Biochemist: The target is a putative SAM-dependent methyltransferase from Gammaproteobacteria.

Target sequence: MQRNQPPENDELWRAFYQKTLNRKPSPWTKRAIDLNRSGHKIAVDCGCGTGADIHYLSNSGYQVHGFDIQSEAIRICHERFGENALVEVENNSFEEYDYPSCGVMIAMSSLYFADPNQFESTWQRISDSLVSGGVFAGGFLGPEDSWVSEPGRDVTPLRREQVELLFEGYEIIEFHERNEPGKTKIGNLKHWHTFFVLAVKR

Starting nanobody: QVQLVESGGGLVQAGGSLRLSCVVSGSISSRYVMGWYRQAPGKQRELVAAINSRGNTSYVDSVKGRFTISKDNAKKTVYLQMNSLKPEDTADYFCNLIMLGRGIEEVWGQGTQVTVSS

Computed backbone of the complex, before any changes:
């Protein structure tokens, strides 16, 4: 699918932008703020999209650092947050981003698409950036997900045991596995296999 | 090493004004965010206002229209002008500096007490 571009027409763009403004933050982002024991008011949103979680985090008094590979998402974030003192966003990849030290690390449904050949080093940089008492909230793709076998789709699947090893230095608060068939709106079946983790770094 | 020193707190009657100052000692990066946070007894520290190196500002809703954050680059000082003070504004006020770039550094001041009597 290649329908990630916002519309060019002013009327359609305003409708799209308004819909973007109405997107709710992940409930896990609120949970991460509530669990943050580090005293650090810096957050990173890996794969921030058009900024629903950035909006929530900055309104909660966090200095928010967001990045996304999609340049149009970042253009929308710049329009949305350009006059917000607490928000810095950039077009970048998981592998090249310079992760700041932070108290909250968000990676909602985004690490599925990290480069599998670099995932160990990328995770190490993400985890090292999170301070003691800080919180990670994010998802990982499982090996039974339909995207793993889809031609031309580059994803990073992890077995449950591999995800658990990533969090050996953490107190895991929530660990949710989804492993089930599901349907698209046009009736196509997709097998969903994902792990979601909410954890406090020791 | 960067240090932050707050001043300007004190006792004031409701409806009054105070101006807090936060002086930065040491080298500061070209990209930064400075802010004022406050903490009432038994509560978590909350944002009051922030200003970045480009001059953009952010305020918590409860102080909009009453408080103004500003900076003086030559004096390396950030101010919080607090007008129309309410008893609910009573708290310790802390200056915060976040320097942006590789290896982001966060620095806190020791705080200055503001007490608003009714």
């Amino acid at each position: 699918m290649q329908r990630n571009q916002p519309p060019e027409n002013d009327e359609l763009w305003r409708a799209f932008y308004q819909k973007t403004l109405n997107r709710k933050p992940s409930p896990w982002t609120k949970r991460a703020i509530d669990l943050n024991r580090s005293g650090h008011k810096i957050a990173v949103d890996c794969g921030c999209g058009t900024g629903a979680d950035i909006h929530y985090l900055s309104n909660s008094g966090y200095q928010v650092h967001g990045f996304d590979i999609q340049s149009e998402a970042i253009r929308i974030c710049h329009e949305r947050f350009g006059e917000n003192a607490l928000v810095e966003v950039e077009n970048n990849s998981f592998e090249e981003y310079d992760y700041p030290s932070c108290g909250v690390m968000i990676a909602m449904s985004s690490l599925y698409f990290a480069d599998p050949n670099q995932f160990e080093s990328t995770w190490q940089r993400i985890s090292d950036s999170l301070v003691s008492g800080g919180v990670f909230a994010g998802g990982f793709l499982g090996p039974e997900d339909s995207w793993v076998s889809e031609p031309g789709r580059d994803v990073t699947p992890l077995r449950r045991e591999q995800v658990e090893l990533l969090f050996e230095g953490y107190e895991i608060i929530e660990f949710h596995e989804r492993n089930e068939p599901g349907k698209t709106k046009i009736g196509n079946l997709k097998h969903w296999h994902t792990f979601f983790v909410l954890a406090v770094k020791r | 090493q960067v240090q932050l020193v707050e001043s300007g707190g004190g006792l004031v009657q409701a409806g009054g004004s105070l101006r807090l100052s936060c002086v930065v000692s040491g080298s500061i990066s070209s990209r930064y965010v400075m802010g004022w946070y406050r903490q009432a007894p038994g509560k978590q520290r909350e944002l009051v206002a922030a200003i970045n190196s480009r001059g953009n500002t952010s305020y918590v809703d409860s102080v909009k229209g009453r408080f103004t954050i500003s900076k003086d680059n030559a004096k390396k000082t950030v101010y919080l002008q607090m007008n129309s003070l309410k008893p609910e504004d009573t708290a310790d006020y802390f200056c915060n500096l976040i320097m942006l770039g590789r290896g982001i550094e966060e620095v806190w001041g020791q705080g200055t007490q503001v007490t608003v009597s009714s």

Every structure and outcome we discuss is a computed prediction rather than an experimental measurement. What does V33F in the binder do?

Structural biologist: It is expected to reduce affinity. V33, in CDR1, rests against the target's Q63, and with phenylalanine the binder cannot be placed reliably. The ring may be too bulky here.

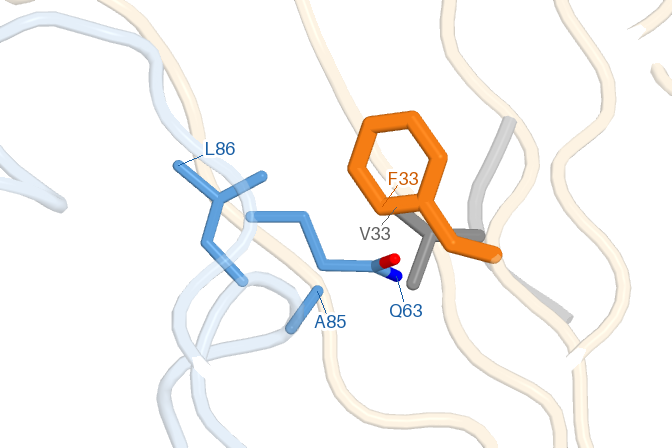
V33F near target Q63, A85 and L86, with the old side chain gray, the new one orange and target residues blue. These views use one predicted model apiece and draw its polar contacts as dashes; some don't hold up in repeat predictions, and the text doesn't count them.

Biochemist: What about R54Y, in CDR2?

Structural biologist: Predicted affinity falls. R54 forms a salt bridge with the target's E88, which neutral tyrosine cannot replace. That plausibly explains the loss, though the mutant's binding mode is uncertain.

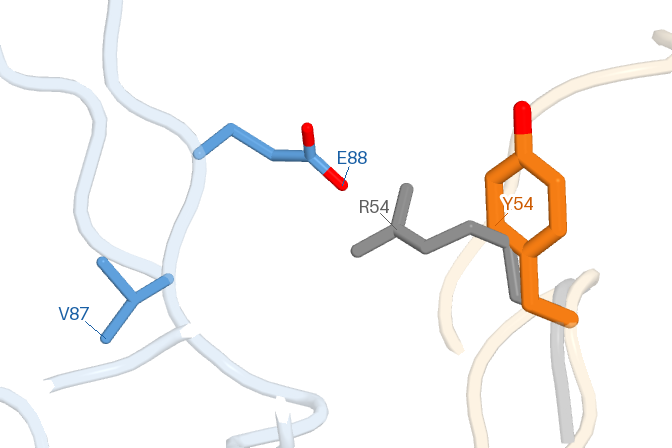
R54Y overlaid on the earlier pose, beside target V87 and E88.

Biochemist: And L100S, in CDR3?

Structural biologist: This is also expected to reduce affinity. Leucine lies against target Q63, H65 and E88, whereas serine yields no dependable complex. It is probably too small to cover that patch.

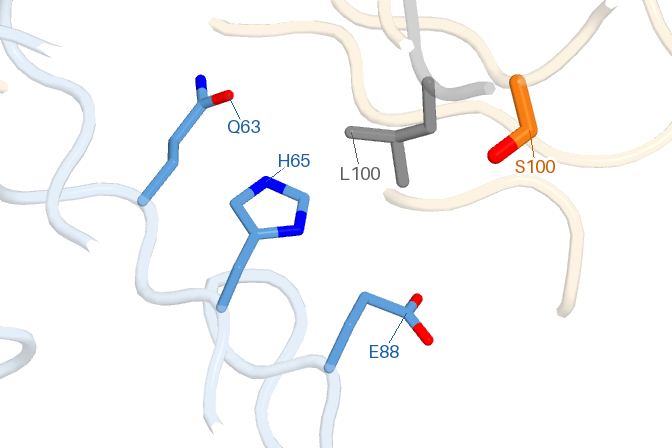
L100S with target Q63, H65 and E88.

Biochemist: How does N52L fare?

Structural biologist: Lower affinity is expected. N52, in CDR2, touches the target's A85. Leucine might seem a natural partner for alanine, but the mutant has no clear placement, so the cause remains open.

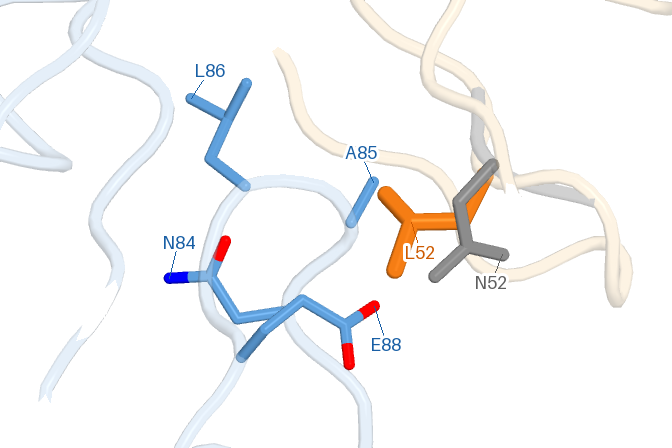
L52 of the N52L mutant overlaid on the earlier pose, near target N84, A85, L86 and E88.

Biochemist: And N56S, in the same loop?

Structural biologist: It is predicted to reduce affinity, so the starting design remains the current lead. N56 leans on target E83 and A85. The shorter serine may not reach that loop, although the mutant's structure is too uncertain to tell.

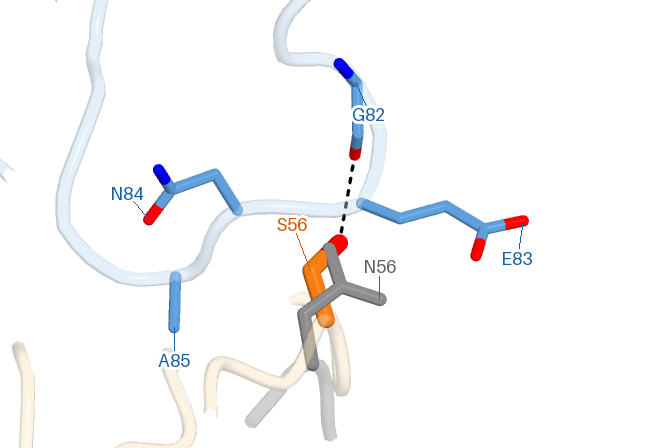
N56S beside the target loop from G82 to A85.

Biochemist: What happens with T57S+L100Y?

Structural biologist: The pair is expected to enhance affinity greatly, and this mutant becomes the current lead. Position 57, in CDR2, only grazes target E83 and A85 with either residue. Y100 gives up leucine's contact with target Q63 but stays against H65 and E88, adding a hydrogen bond to H65. The binder's I104 backbone also gains a hydrogen bond to target D98. A broad ring with a polar tip seems suited to this polar patch, but neither mutation appears alone, so the credit belongs to the pair.

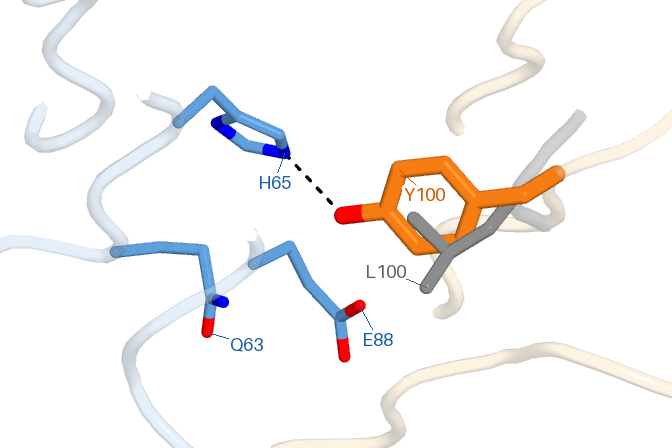
L100Y with target Q63, H65 and E88, the old binder overlaid on the new pose.

Biochemist: On that background, what does E106F do?

Structural biologist: A large reduction in affinity is expected. E106, in CDR3, only brushes target H40 and I42, yet phenylalanine leaves the binder without a convincing position. Such light contacts do not explain so large an effect.

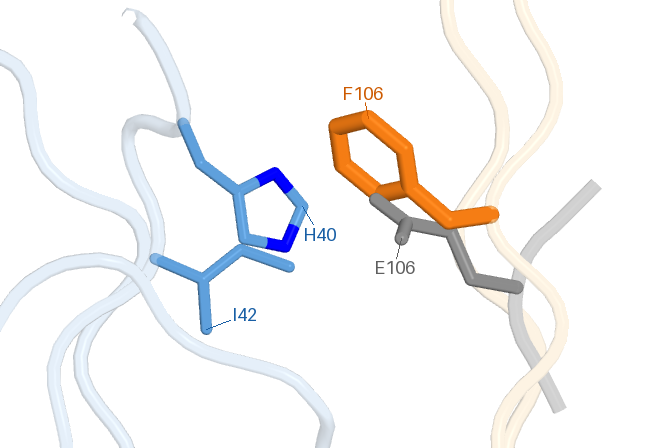
E106F near target H40 and I42.

Biochemist: How about R31S+Y100F?

Structural biologist: Together they are expected to reduce affinity sharply. In CDR1, R31 forms a salt bridge with target E88, while serine makes no lasting contact. F100 sits against target Q63 and H65 but lacks the hydroxyl that bonded to H65. The I104 backbone bond to target D98 also goes, though the binder's E106 gains one to target H40. The lost polar interactions probably matter, but I cannot divide the blame between the mutations.

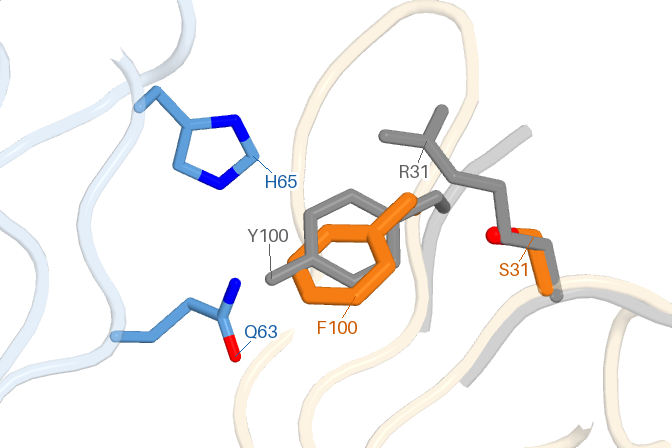
R31S+Y100F with target Q63 and H65, the old binder overlaid on the new pose.

Biochemist: What does S58N do in CDR2?

Structural biologist: Predicted affinity drops steeply. S58 hydrogen-bonds to the target's N84 and the backbone of A85, and touches L86. Asparagine keeps all of this and adds packing against N84 and A85, so the contacts alone do not account for the result.

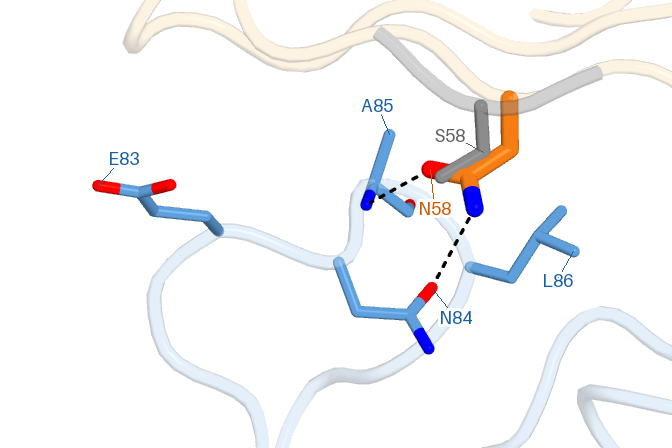
S58N beside target E83, N84, A85 and L86.

Biochemist: And I104W, in CDR3?

Structural biologist: That is expected to reduce affinity greatly. Isoleucine contacts target D98 and P100, with its backbone bonded to D98. Tryptophan meets H65 and P100 and no longer engages D98, suggesting that its bulk shifts the binder's loop.

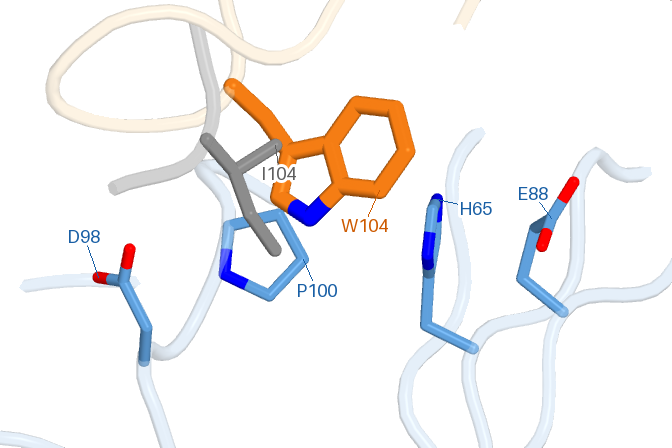
I104W among target H65, E88, D98 and P100.

Biochemist: What about S58A?

Structural biologist: Reduced affinity is expected. Alanine still touches target L86, but the hydrogen bonds to N84 and the A85 backbone disappear, which points to a useful role for serine's hydroxyl.

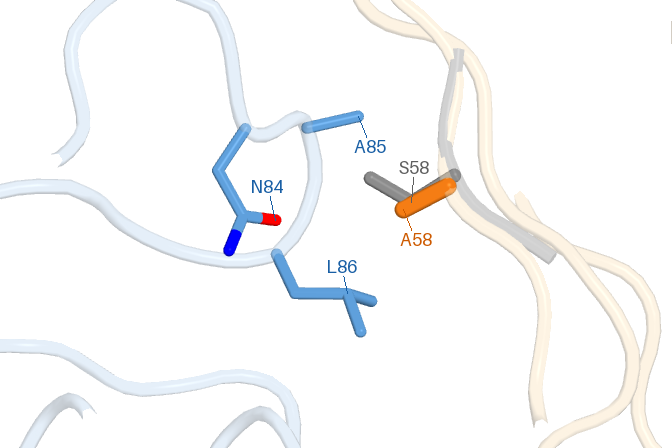
S58A with target N84, A85 and L86.

Biochemist: How does I98L compare with the current lead?

Structural biologist: It is expected to enhance affinity and is carried forward. At this CDR3 position, isoleucine contacts target I42, while leucine reaches both I42 and Q63. Elsewhere, the binder's E106 gains a hydrogen bond to target H40, and I104 loses its packing and backbone bond with target D98. Moving the side chain's branch point may improve the fit while preserving hydrophobic contact.

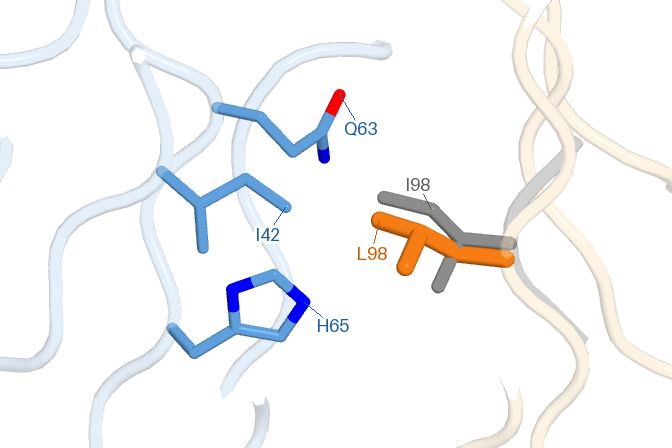
I98L near target I42, Q63 and H65.

Biochemist: With that in place, what does S58M do?

Structural biologist: The prediction is a large reduction in affinity. Methionine cannot reproduce serine's hydrogen bonds to target N84 and A85, and no trustworthy arrangement of the complex emerges. Its length may also be hard to accommodate.

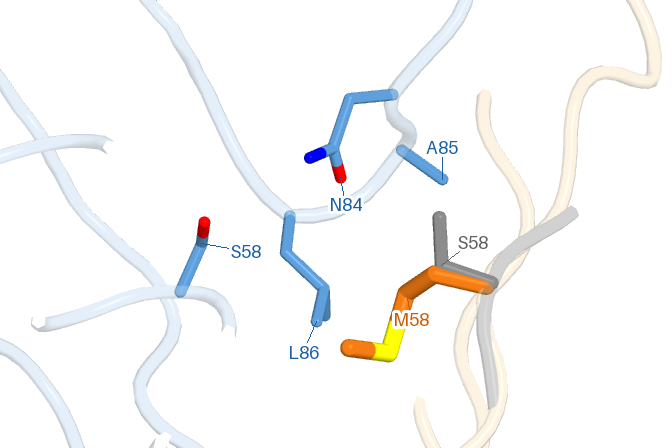
Binder mutation S58M overlaid on the earlier pose, with the target's own S58, N84, A85 and L86.

Biochemist: And I104V?

Structural biologist: This mutant is expected to enhance affinity and becomes the current lead. Where isoleucine touches target P100, valine touches both D98 and P100, although the binder's L98 loses contact with target Q63. Taken with the tryptophan result, this suggests that a compact side chain lets the loop settle more comfortably.

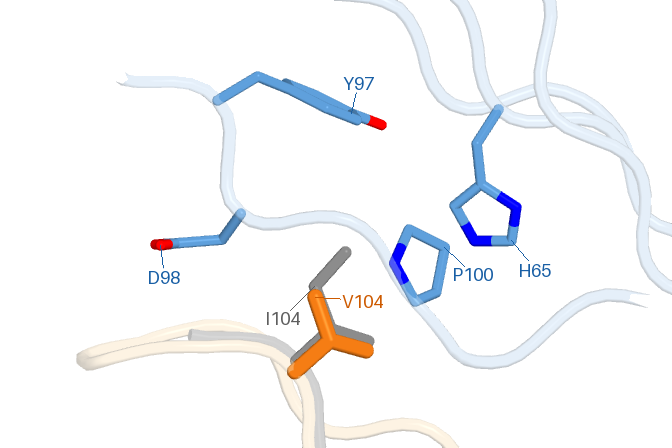
I104V with target H65, Y97, D98 and P100.

Biochemist: What is the effect of S58E?

Structural biologist: It is expected to reduce affinity, so serine stays. Glutamate lies along target N84, A85 and L86 without serine's hydrogen bonds. The binder's N56 also loses its bond to the target's G82 backbone, while L98 regains target Q63. Across the replacements at 58, the likeliest reading is that this site prefers small size and a hydroxyl together.

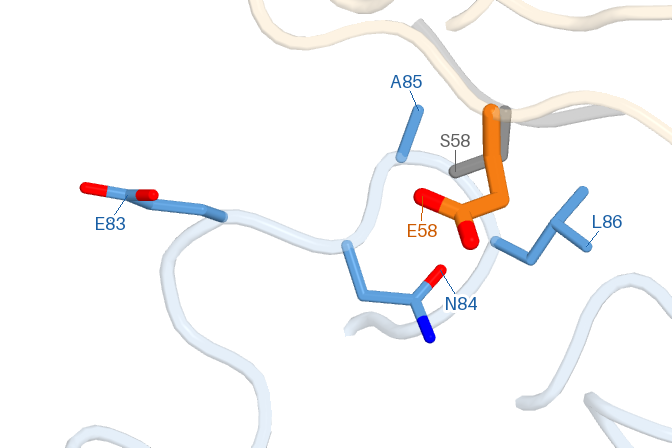
S58E beside target E83, N84, A85 and L86.

Biochemist: Which design comes out best overall?

Structural biologist: The one carrying T57S+I98L+L100Y+I104V. Its interface is confidently modelled, and the combination is expected to enhance affinity greatly over the start.

Final sequence: QVQLVESGGGLVQAGGSLRLSCVVSGSISSRYVMGWYRQAPGKQRELVAAINSRGNSSYVDSVKGRFTISKDNAKKTVYLQMNSLKPEDTADYFCNLLMYGRGVEEVWGQGTQVTVSS

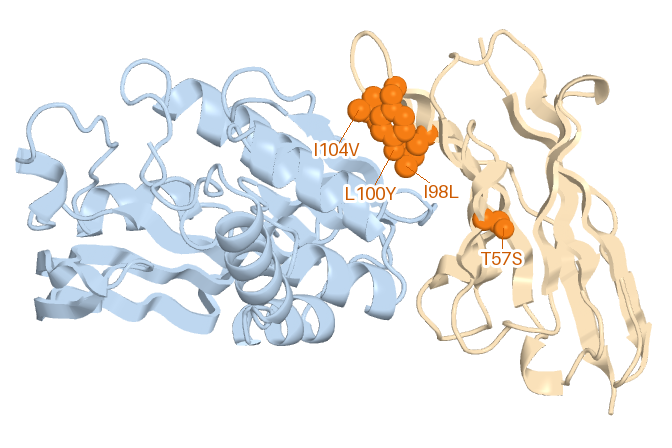
The whole final complex, with the target pale blue, the binder pale orange and side chains that differ from the start as orange spheres.

Biochemist: So what does this target want from a binder?

Structural biologist: In CDR3, the predictions favor leucine at 98 against target I42, and compact valine at 104 against target D98 and P100. They favor tyrosine at 100, introduced alongside S57, covering target H65 and E88 and hydrogen-bonding to H65. E106, bonded to target H40, is worth keeping.

In CDR2, they favor small polar residues along the target's G82 to L86 loop: N52, N56 and especially S58 with its hydrogen bonds. They also favor retaining R54 and, in CDR1, V33 and R31, the latter pairing with the target's acidic E88 and E90. The framework contributes too, with Q44 bonding to target N36 and K41, the R45 backbone to K41, and L47 resting against target G61 and L86.

The predictions argue against bulky aromatics at binder positions 33, 104 and 106, trading R54's charge for tyrosine, shrinking 100 to serine, and replacing S58.